The target is a HicB-like antitoxin domain protein, with this sequence: MKNYFALVDKDPDSAFGIRFPDIPGCFSAADEAEDIVPNAVEALQLWAEDMPVPEPSSHEAILALPDIRSALAEGGYLVSVPLIDNDSAVVRANVTFERGVLRAIDAVARERGITRSAFLSSAARKEIEAKH

The starting design is a 74-residue minibinder: YRFLPALRGVDLSEFTDGQLKQVVEYVVMRHAHPPDKGILQRIIDDTAREVRRRGVDNAYDLMDVVREVLRRYQ

Computed backbone of the complex, before any changes:
């Protein structure tokens, strides 16, 4: 898993703009601040499906870029966006849970009409993408 | 258009349709910010289709297509 900086900025009366200094063709947008990171993750994932992804630059290297310095001076900001490996091959894993936690997992999965594995995969992905 | 410099040097002909639609969404949301998701999606789809039909590969020509499509939804 690698983390890429994204620049977030906004003009008056526009949506948030999201772009990746390390990946010049990768763009996203968000209506609300709470959608910024989820939308950035989705855009980065889509890019990685079909295009090589360069190695991420350090925070110091990103801050040295003139267009980034200008954007930050105008109220833009950086967020760190995780890229989970785009390998969709399914593998079997053995895991151990406290009995009560596993019952709760299965109850929620059943309520949503999804498998235990689908619930766990989705929850883990959300946690990884929120903590970066 | 203050966001266009960020698109400098991008070759849209190298993008998949999904990647093209993401760039179109960025431009539309920065330029016009349509209030309805259904209308936004139609603008994105119409713009992407026209970009491919015309063979548009750069941001300035993309902006022309965006403006033409937006006029349909006024």
């Amino acid at each position: 898993m690698k983390n890429y900086f994204a620049l977030v900025d906004k003009d008056p009366d526009s949506a948030f703009g999201i772009r990746f200094p390390d990946i010049p063709g990768c763009f996203s947008a968000a209506d609300e601040a709470e959608d910024i990171v989820p939308n950035a993750v989705e855009a980065l994932q889509l890019w990685a499906e079909d295009m090589p992804v360069p190695e991420p630059s350090s925070h110091e290297a990103i801050l040295a870029l003139p267009d980034i310095r200008s954007a930050l001076a105008e109220g833009g900001y950086l967020v760190s966006v995780p890229l989970i490996d785009n390998d969709s091959a399914v593998v079997r894993a053995n895991v151990t849970f406290e009995r009560g936690v596993l019952r709760a997992i299965d109850a929620v999965a059943r309520e949503r009409g999804i498998t235990r594995s689908a619930f766990l995969s989705s929850a883990a992905r959300k946690e990884i993408e929120a903590k970066h | 258009y203050r966001f266009l410099p960020a698109l400098r040097g991008v070759d849209l002909s190298e993008f998949t349709d999904g990647q093209l639609k993401q760039v179109v969404e960025y431009v539309v949301m920065r330029h016009a910010h349509p209030p309805d998701k259904g209308i936004l999606q139609r603008i994105i789809d119409d713009t992407a289709r026209e970009v491919r039909r015309r063979g548009v590969d750069n941001a300035y020509d993309l902006m022309d297509v965006v403006r033409e499509v937006l006029r349909r939804y006024q």

The site centres on the target's strands, which present Gly17, Phe27, Ser28 and Ala29. Its helices add the nonpolar Ala43, Leu46 and Trp47, while Asp9, Asp11 and Glu74 supply negative charge. The binder meets this surface with its first helix and the loops on either side. Each mutant is compared with the reference, meaning the best design so far. All structures and effects on binding are computed, so they are presumably sensible estimates, but none is a measurement.

In the binder's first helix, Gln19 rests against target Trp47. What does Q19P do?

Result: Predicted affinity rises sharply, and this mutant becomes the reference. Pro19 keeps the Trp47 contact and adds target Met51, while binder Val10 settles against target Gly25. A compact nonpolar ring probably suits this patch better than an amide, and proline is often tolerated near the start of a helix.

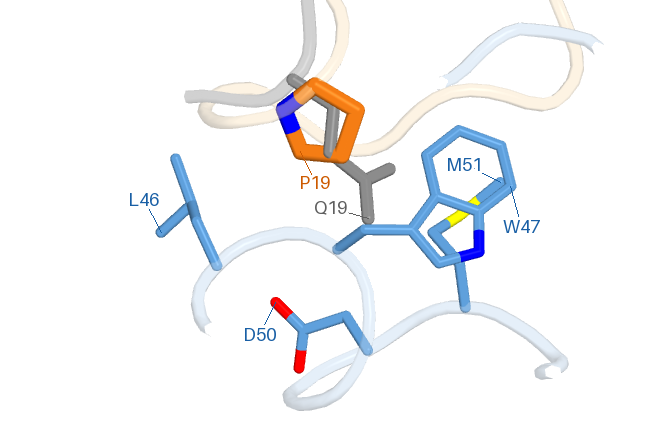
Q19P near target Trp47 and Met51, with the old side chain in gray, the new one in orange and target residues in blue. Here and below, any dashes link polar atoms that lie close in one sampled model; the text goes by what most predictions agree on, which may be fewer bonds.

Binder Tyr26 lies over target Gly17 and Phe27. What happens when Y26E puts an acid there?

Result: Predicted affinity falls steeply, and the binder cannot be placed on the target with confidence. Glycine leaves a stretch of strand open for a flat ring to cover, and a charged glutamate is probably a poor substitute.

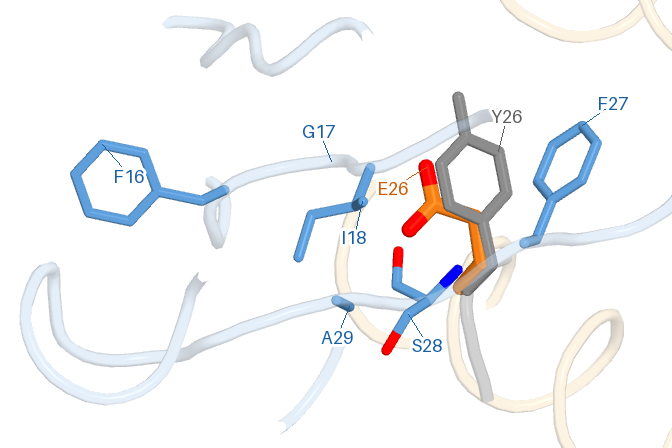
Y26E with target Gly17, Phe27 and Ser28.

Binder Gln22 sits against target Ala43 and Leu46. How does the design respond to Q22Y?

Result: There is a large fall in predicted affinity, so glutamine stays. Tyr22 keeps both neighbours, reaches target Ser28 and Glu42, and hydrogen bonds to the latter. These contacts do not explain the loss; touching more of the target is no guarantee of a better prediction.

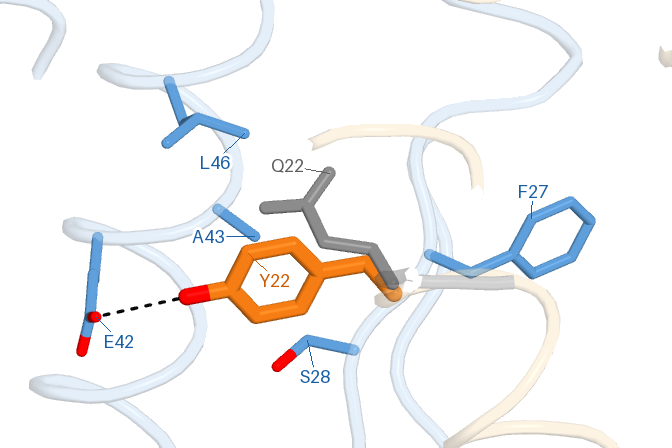
Q22Y among target Ser28, Glu42, Ala43 and Leu46.

Binder Arg2 forms salt bridges with target Asp11 and Glu74, Val10 touches target Gly25, and Tyr26 covers target Gly17 and Phe27. What follows from R2H, V10F and Y26F together?

Result: Predicted affinity falls, and none of the changes is kept. His2 only grazes Asp11, Phe10 spreads over target Pro24, Gly25 and Phe27, and Phe26 retains the tyrosine's partners. The lost salt bridges or the missing hydroxyl may matter, but this mutant cannot separate the three changes.

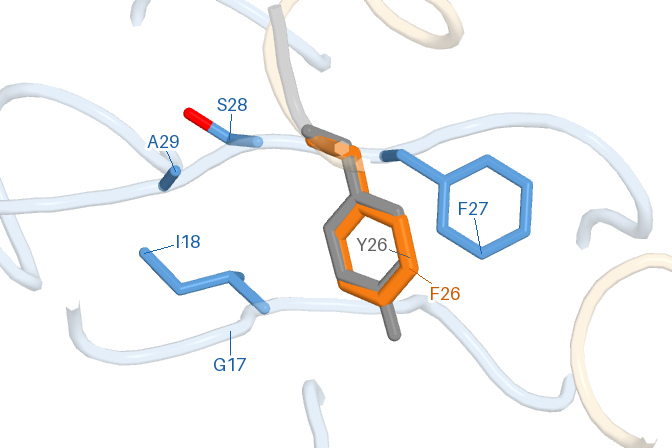
Y26F beside target Gly17 and Phe27.

Besides the salt bridges of Arg2, the binder's opening loop places Leu7 on target Phe27, and Phe15 on target Gly25 and Trp47. Where do R2V, L7E and F15W take the design?

Result: Predicted affinity falls a long way, and no reliable arrangement of the complex emerges. Removing a positive charge, setting an acid against an aromatic ring and enlarging a packed side chain could each contribute. The reference still carries only Q19P.

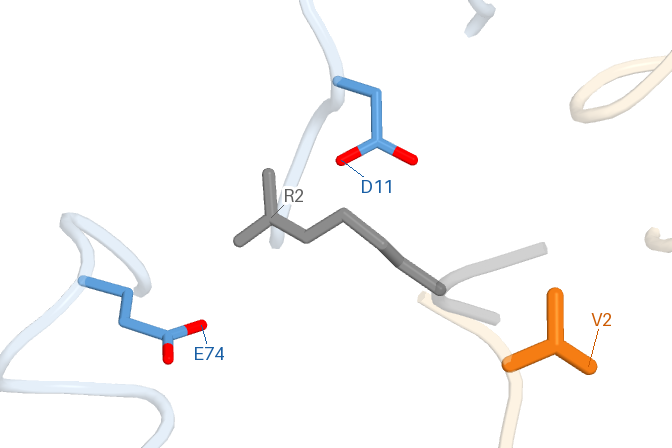
R2V with target Asp11 and Glu74, the mutant superimposed on the reference's pose.

Binder Glu25, in the first helix, has no lasting contact with the target. Does E25L make a difference?

Result: Predicted affinity rises, and E25L joins the reference. Leu25 merely brushes target Ser28 and Ala29, but binder Gln22 now hydrogen bonds to Ser28 and to the backbone of target Phe27. Replacing a charge at the rim with a helix-friendly nonpolar residue may help the helix settle against the strand.

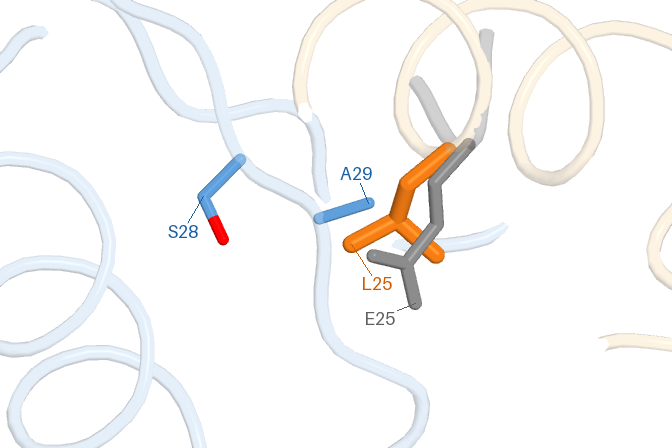
E25L next to target Ser28 and Ala29.

Binder Arg30 pairs its charge with target Asp9 and Asp11 and leans on target Gly17. What is the effect of R30Y?

Result: Predicted affinity falls sharply, and arginine remains. Tyr30 hydrogen bonds to Asp9 and lies against target Asp9, Asp11, Ser14 and Gly17. The salt bridges go, as do the contact of binder Val10 with target Gly25 and the bond from binder Gln22 to the target backbone. These distant losses suggest that the rigid ring shifts the binder.

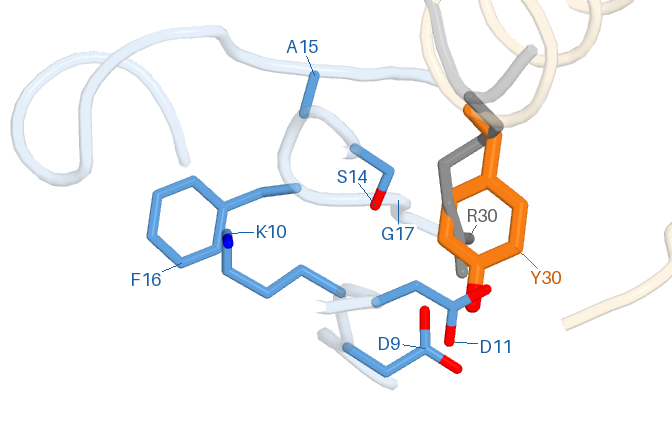
R30Y with target Asp9, Asp11, Ser14 and Gly17.

Binder Leu25 lightly touches target Ser28 and Ala29. What comes of the larger side chain in L25F?

Result: Predicted affinity holds about level, so leucine stays. Phe25 makes fuller contact with both residues, while binder His33 loses its hydrogen bond to target Asp31. The gain and the loss may offset each other.

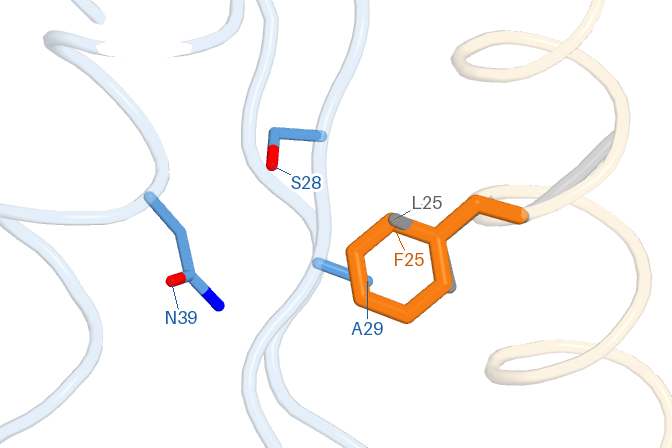
L25F near target Ser28, Ala29 and Asn39.

In the reference, the binder's loop residue Phe15 contacts target Gly25, Trp47 and Met51. How does F15L fare?

Result: Predicted affinity rises, making this mutant the reference. Leu15 touches only Trp47, but its binder neighbour Thr16 now reaches Met51. The smaller nonpolar side chain may let the loop fit more comfortably around the tryptophan.

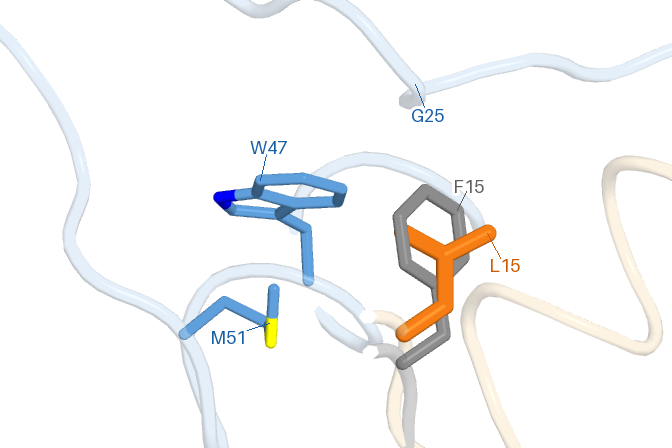
F15L with target Gly25, Trp47 and Met51.

Binder Leu25 still skims target Ser28 and Ala29. What does the more flexible side chain of L25M bring?

Result: Predicted affinity barely moves, and the reference stands. Met25 rests on Ser28, binder Met29 gains target Ala30, and binder Arg30 gains a backbone hydrogen bond with target Ser14. Since leucine, phenylalanine and methionine perform alike, losing the glutamate probably matters more than the shape of its nonpolar replacement.

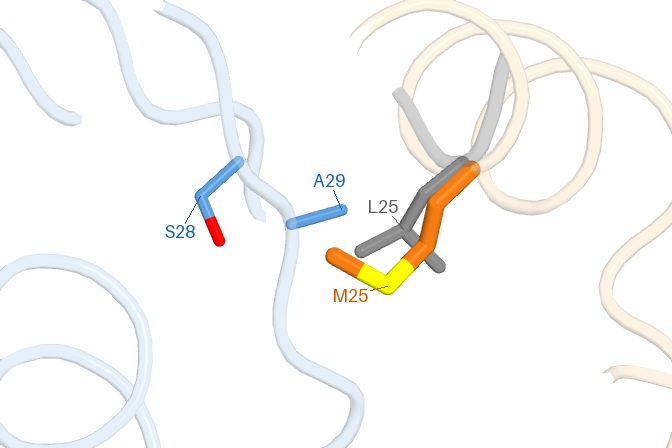
L25M beside target Ser28 and Ala29.

Consider binder Arg30 again, with its salt bridges to target Asp9 and Asp11 and its contact with target Gly17. What happens with R30L?

Result: Predicted affinity is essentially unchanged, and the change is not kept. Leu30 lies against target Ala15 and Gly17 and makes a backbone hydrogen bond with target Ser14. The salt bridges thus appear replaceable, which suggests that the trouble with tyrosine here is its bulk or shape.

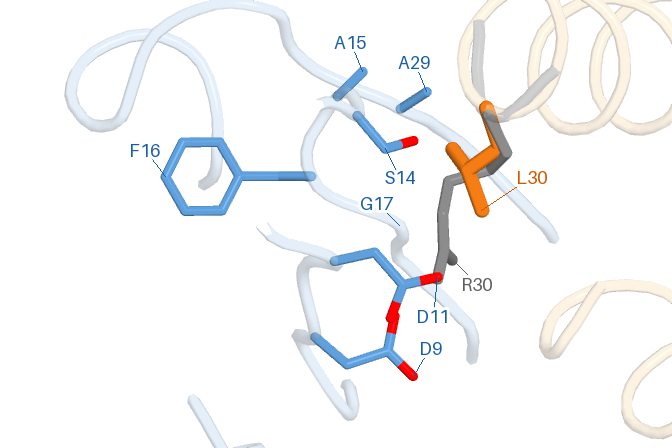
R30L among target Asp9, Asp11, Ser14, Ala15 and Gly17.

Binder Tyr26 now spans target Gly17, Phe27 and Ser28. What if Y26T substitutes a smaller residue that also has a hydroxyl?

Result: Predicted affinity falls heavily, and the binder's position becomes uncertain. Threonine is probably too short to cover this surface. Of the replacements tried here, only phenylalanine preserves a well-defined complex, which points to the aromatic ring as the important feature.

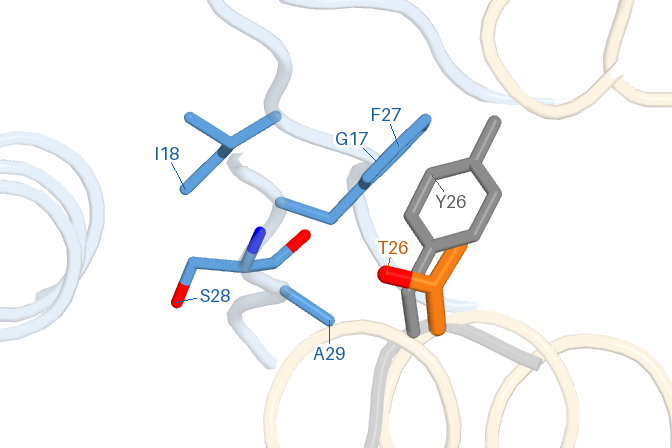
Y26T with target Gly17, Phe27 and Ser28, the mutant overlaid on the reference's pose.

Binder Gln22 now hydrogen bonds to target Ser28 and the Phe27 backbone, and touches target Ala43 and Leu46. What does Q22Y do in this setting?

Result: Predicted affinity stays about where it is, and glutamine is retained. Tyr22 trades the hydrogen bonds for packing against all four residues, and binder Thr16 gains a hydrogen bond to target Asp50. The same change is very costly before E25L and F15L, so its effect seems to depend on how the surrounding residues seat the helix.

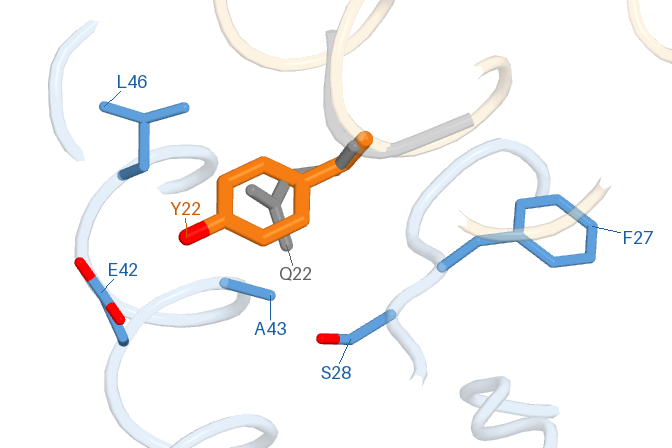
Q22Y with target Phe27, Ser28, Ala43 and Leu46.

Binder Ala6 touches target Arg19, binder Val23 just reaches target Gly25 and Phe27, and binder Pro34, in the loop after the first helix, has no steady partner. What do A6P, V23I and P34I do together?

Result: Predicted affinity rises, and all three enter the reference. Pro6 contacts both Arg19 and Phe27, Ile23 sits firmly on Gly25 and Phe27, and Ile34 remains without a partner. Binder Leu25 and Met29 pack more fully along target residues 28 to 30, although binder Pro19 loses a contact with target Leu46. Better enclosure of Phe27 is a plausible cause, but no single change can take the credit.

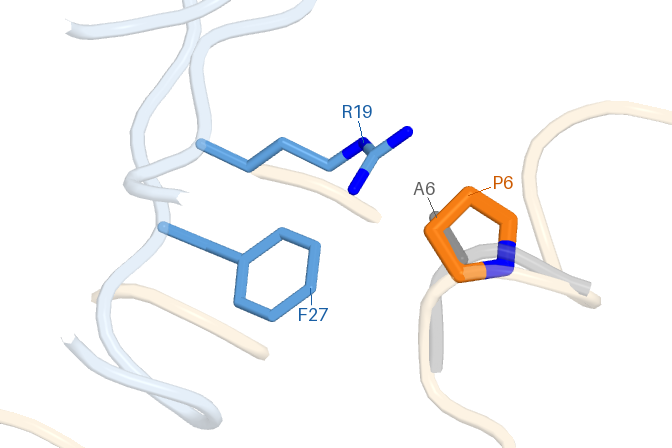
A6P beside target Arg19 and Phe27.

Asp64, in the binder's third helix, makes no persistent target contact. How does D64E turn out?

Result: Predicted affinity is much the same, and aspartate stays. Glu64 finds no steady partner either. Binder Pro19 regains target Leu46 while binder Ile23 loses target Gly25. Keeping the same charge away from the interface presumably disturbs little.

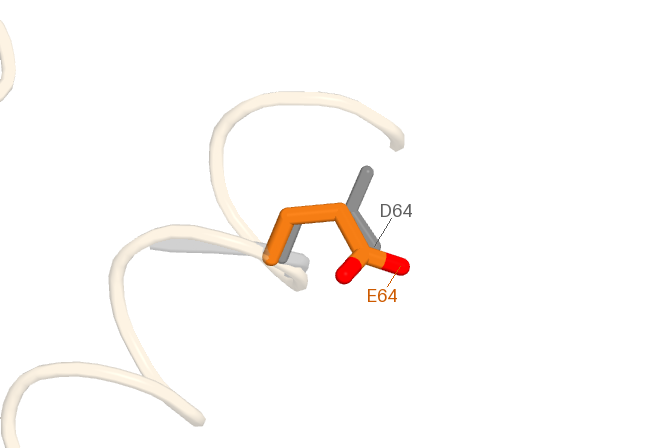
D64E, with no target residue near enough to be drawn.

Binder Leu7 rests on target Phe27 and binder Leu15 on target Trp47, while binder Gln22 bonds to the target strand and touches its Ala43 and Leu46. What happens when L7F, L15Y and Q22F make all three aromatic?

Result: Predicted affinity falls far below that of the reference. Phe7 still meets Phe27, Tyr15 contacts Trp47 and hydrogen bonds to the backbone of target Gly25, and Phe22 lies against target Ser28, Glu42, Ala43 and Leu46. The glutamine's hydrogen bonds vanish, binder Ile23 leaves Gly25, and binder Arg30 stops packing against target Ala15. The combined bulk may crowd the interface, though each change's share is unknown.

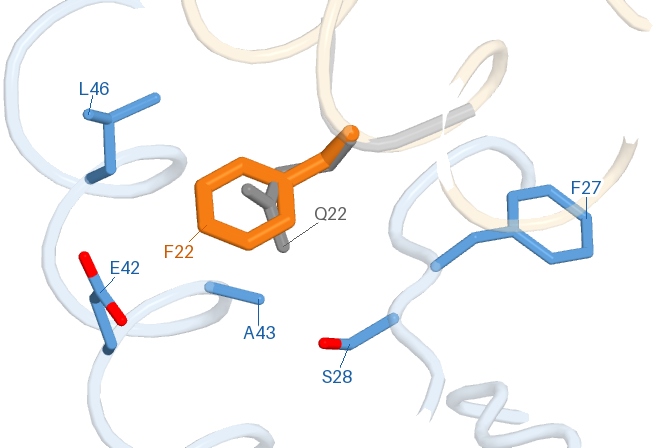
Q22F among target Ser28, Glu42, Ala43 and Leu46.

The best design overall carries A6P, F15L, Q19P, V23I, E25L and P34I, with a confidently modelled interface and a predicted affinity far above that of the start: YRFLPPLRGVDLSELTDGPLKQIVLYVVMRHAHIPDKGILQRIIDDTAREVRRRGVDNAYDLMDVVREVLRRYQ

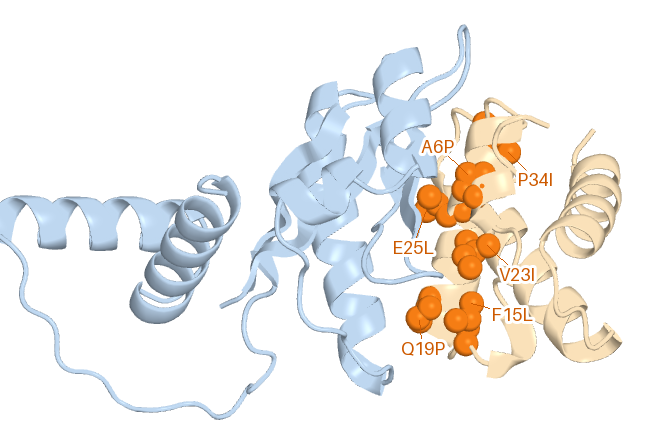
The whole final complex, with the target in pale blue, the binder in pale orange and the side chains that differ from the start as orange spheres.

What, then, does this target want from a binder? The predictions favor an aromatic ring at binder position 26, with tyrosine the best supported, over target Gly17 and Phe27. In the best design, binder Pro6, Leu7 and Ile23 also surround that phenylalanine, though none is tested alone. Against target Trp47, the predictions prefer compact nonpolar residues: proline at binder position 19 and leucine at 15.

Along the binder helix, glutamine at 22 can hydrogen bond to the target strand and is a safer choice than tyrosine. Position 25 accepts several nonpolar side chains, and position 30 takes arginine or leucine. The predictions argue against glutamate or threonine at 26, glutamate at 25, tyrosine at 30, and aromatic rings at 7, 15 and 22 all at once.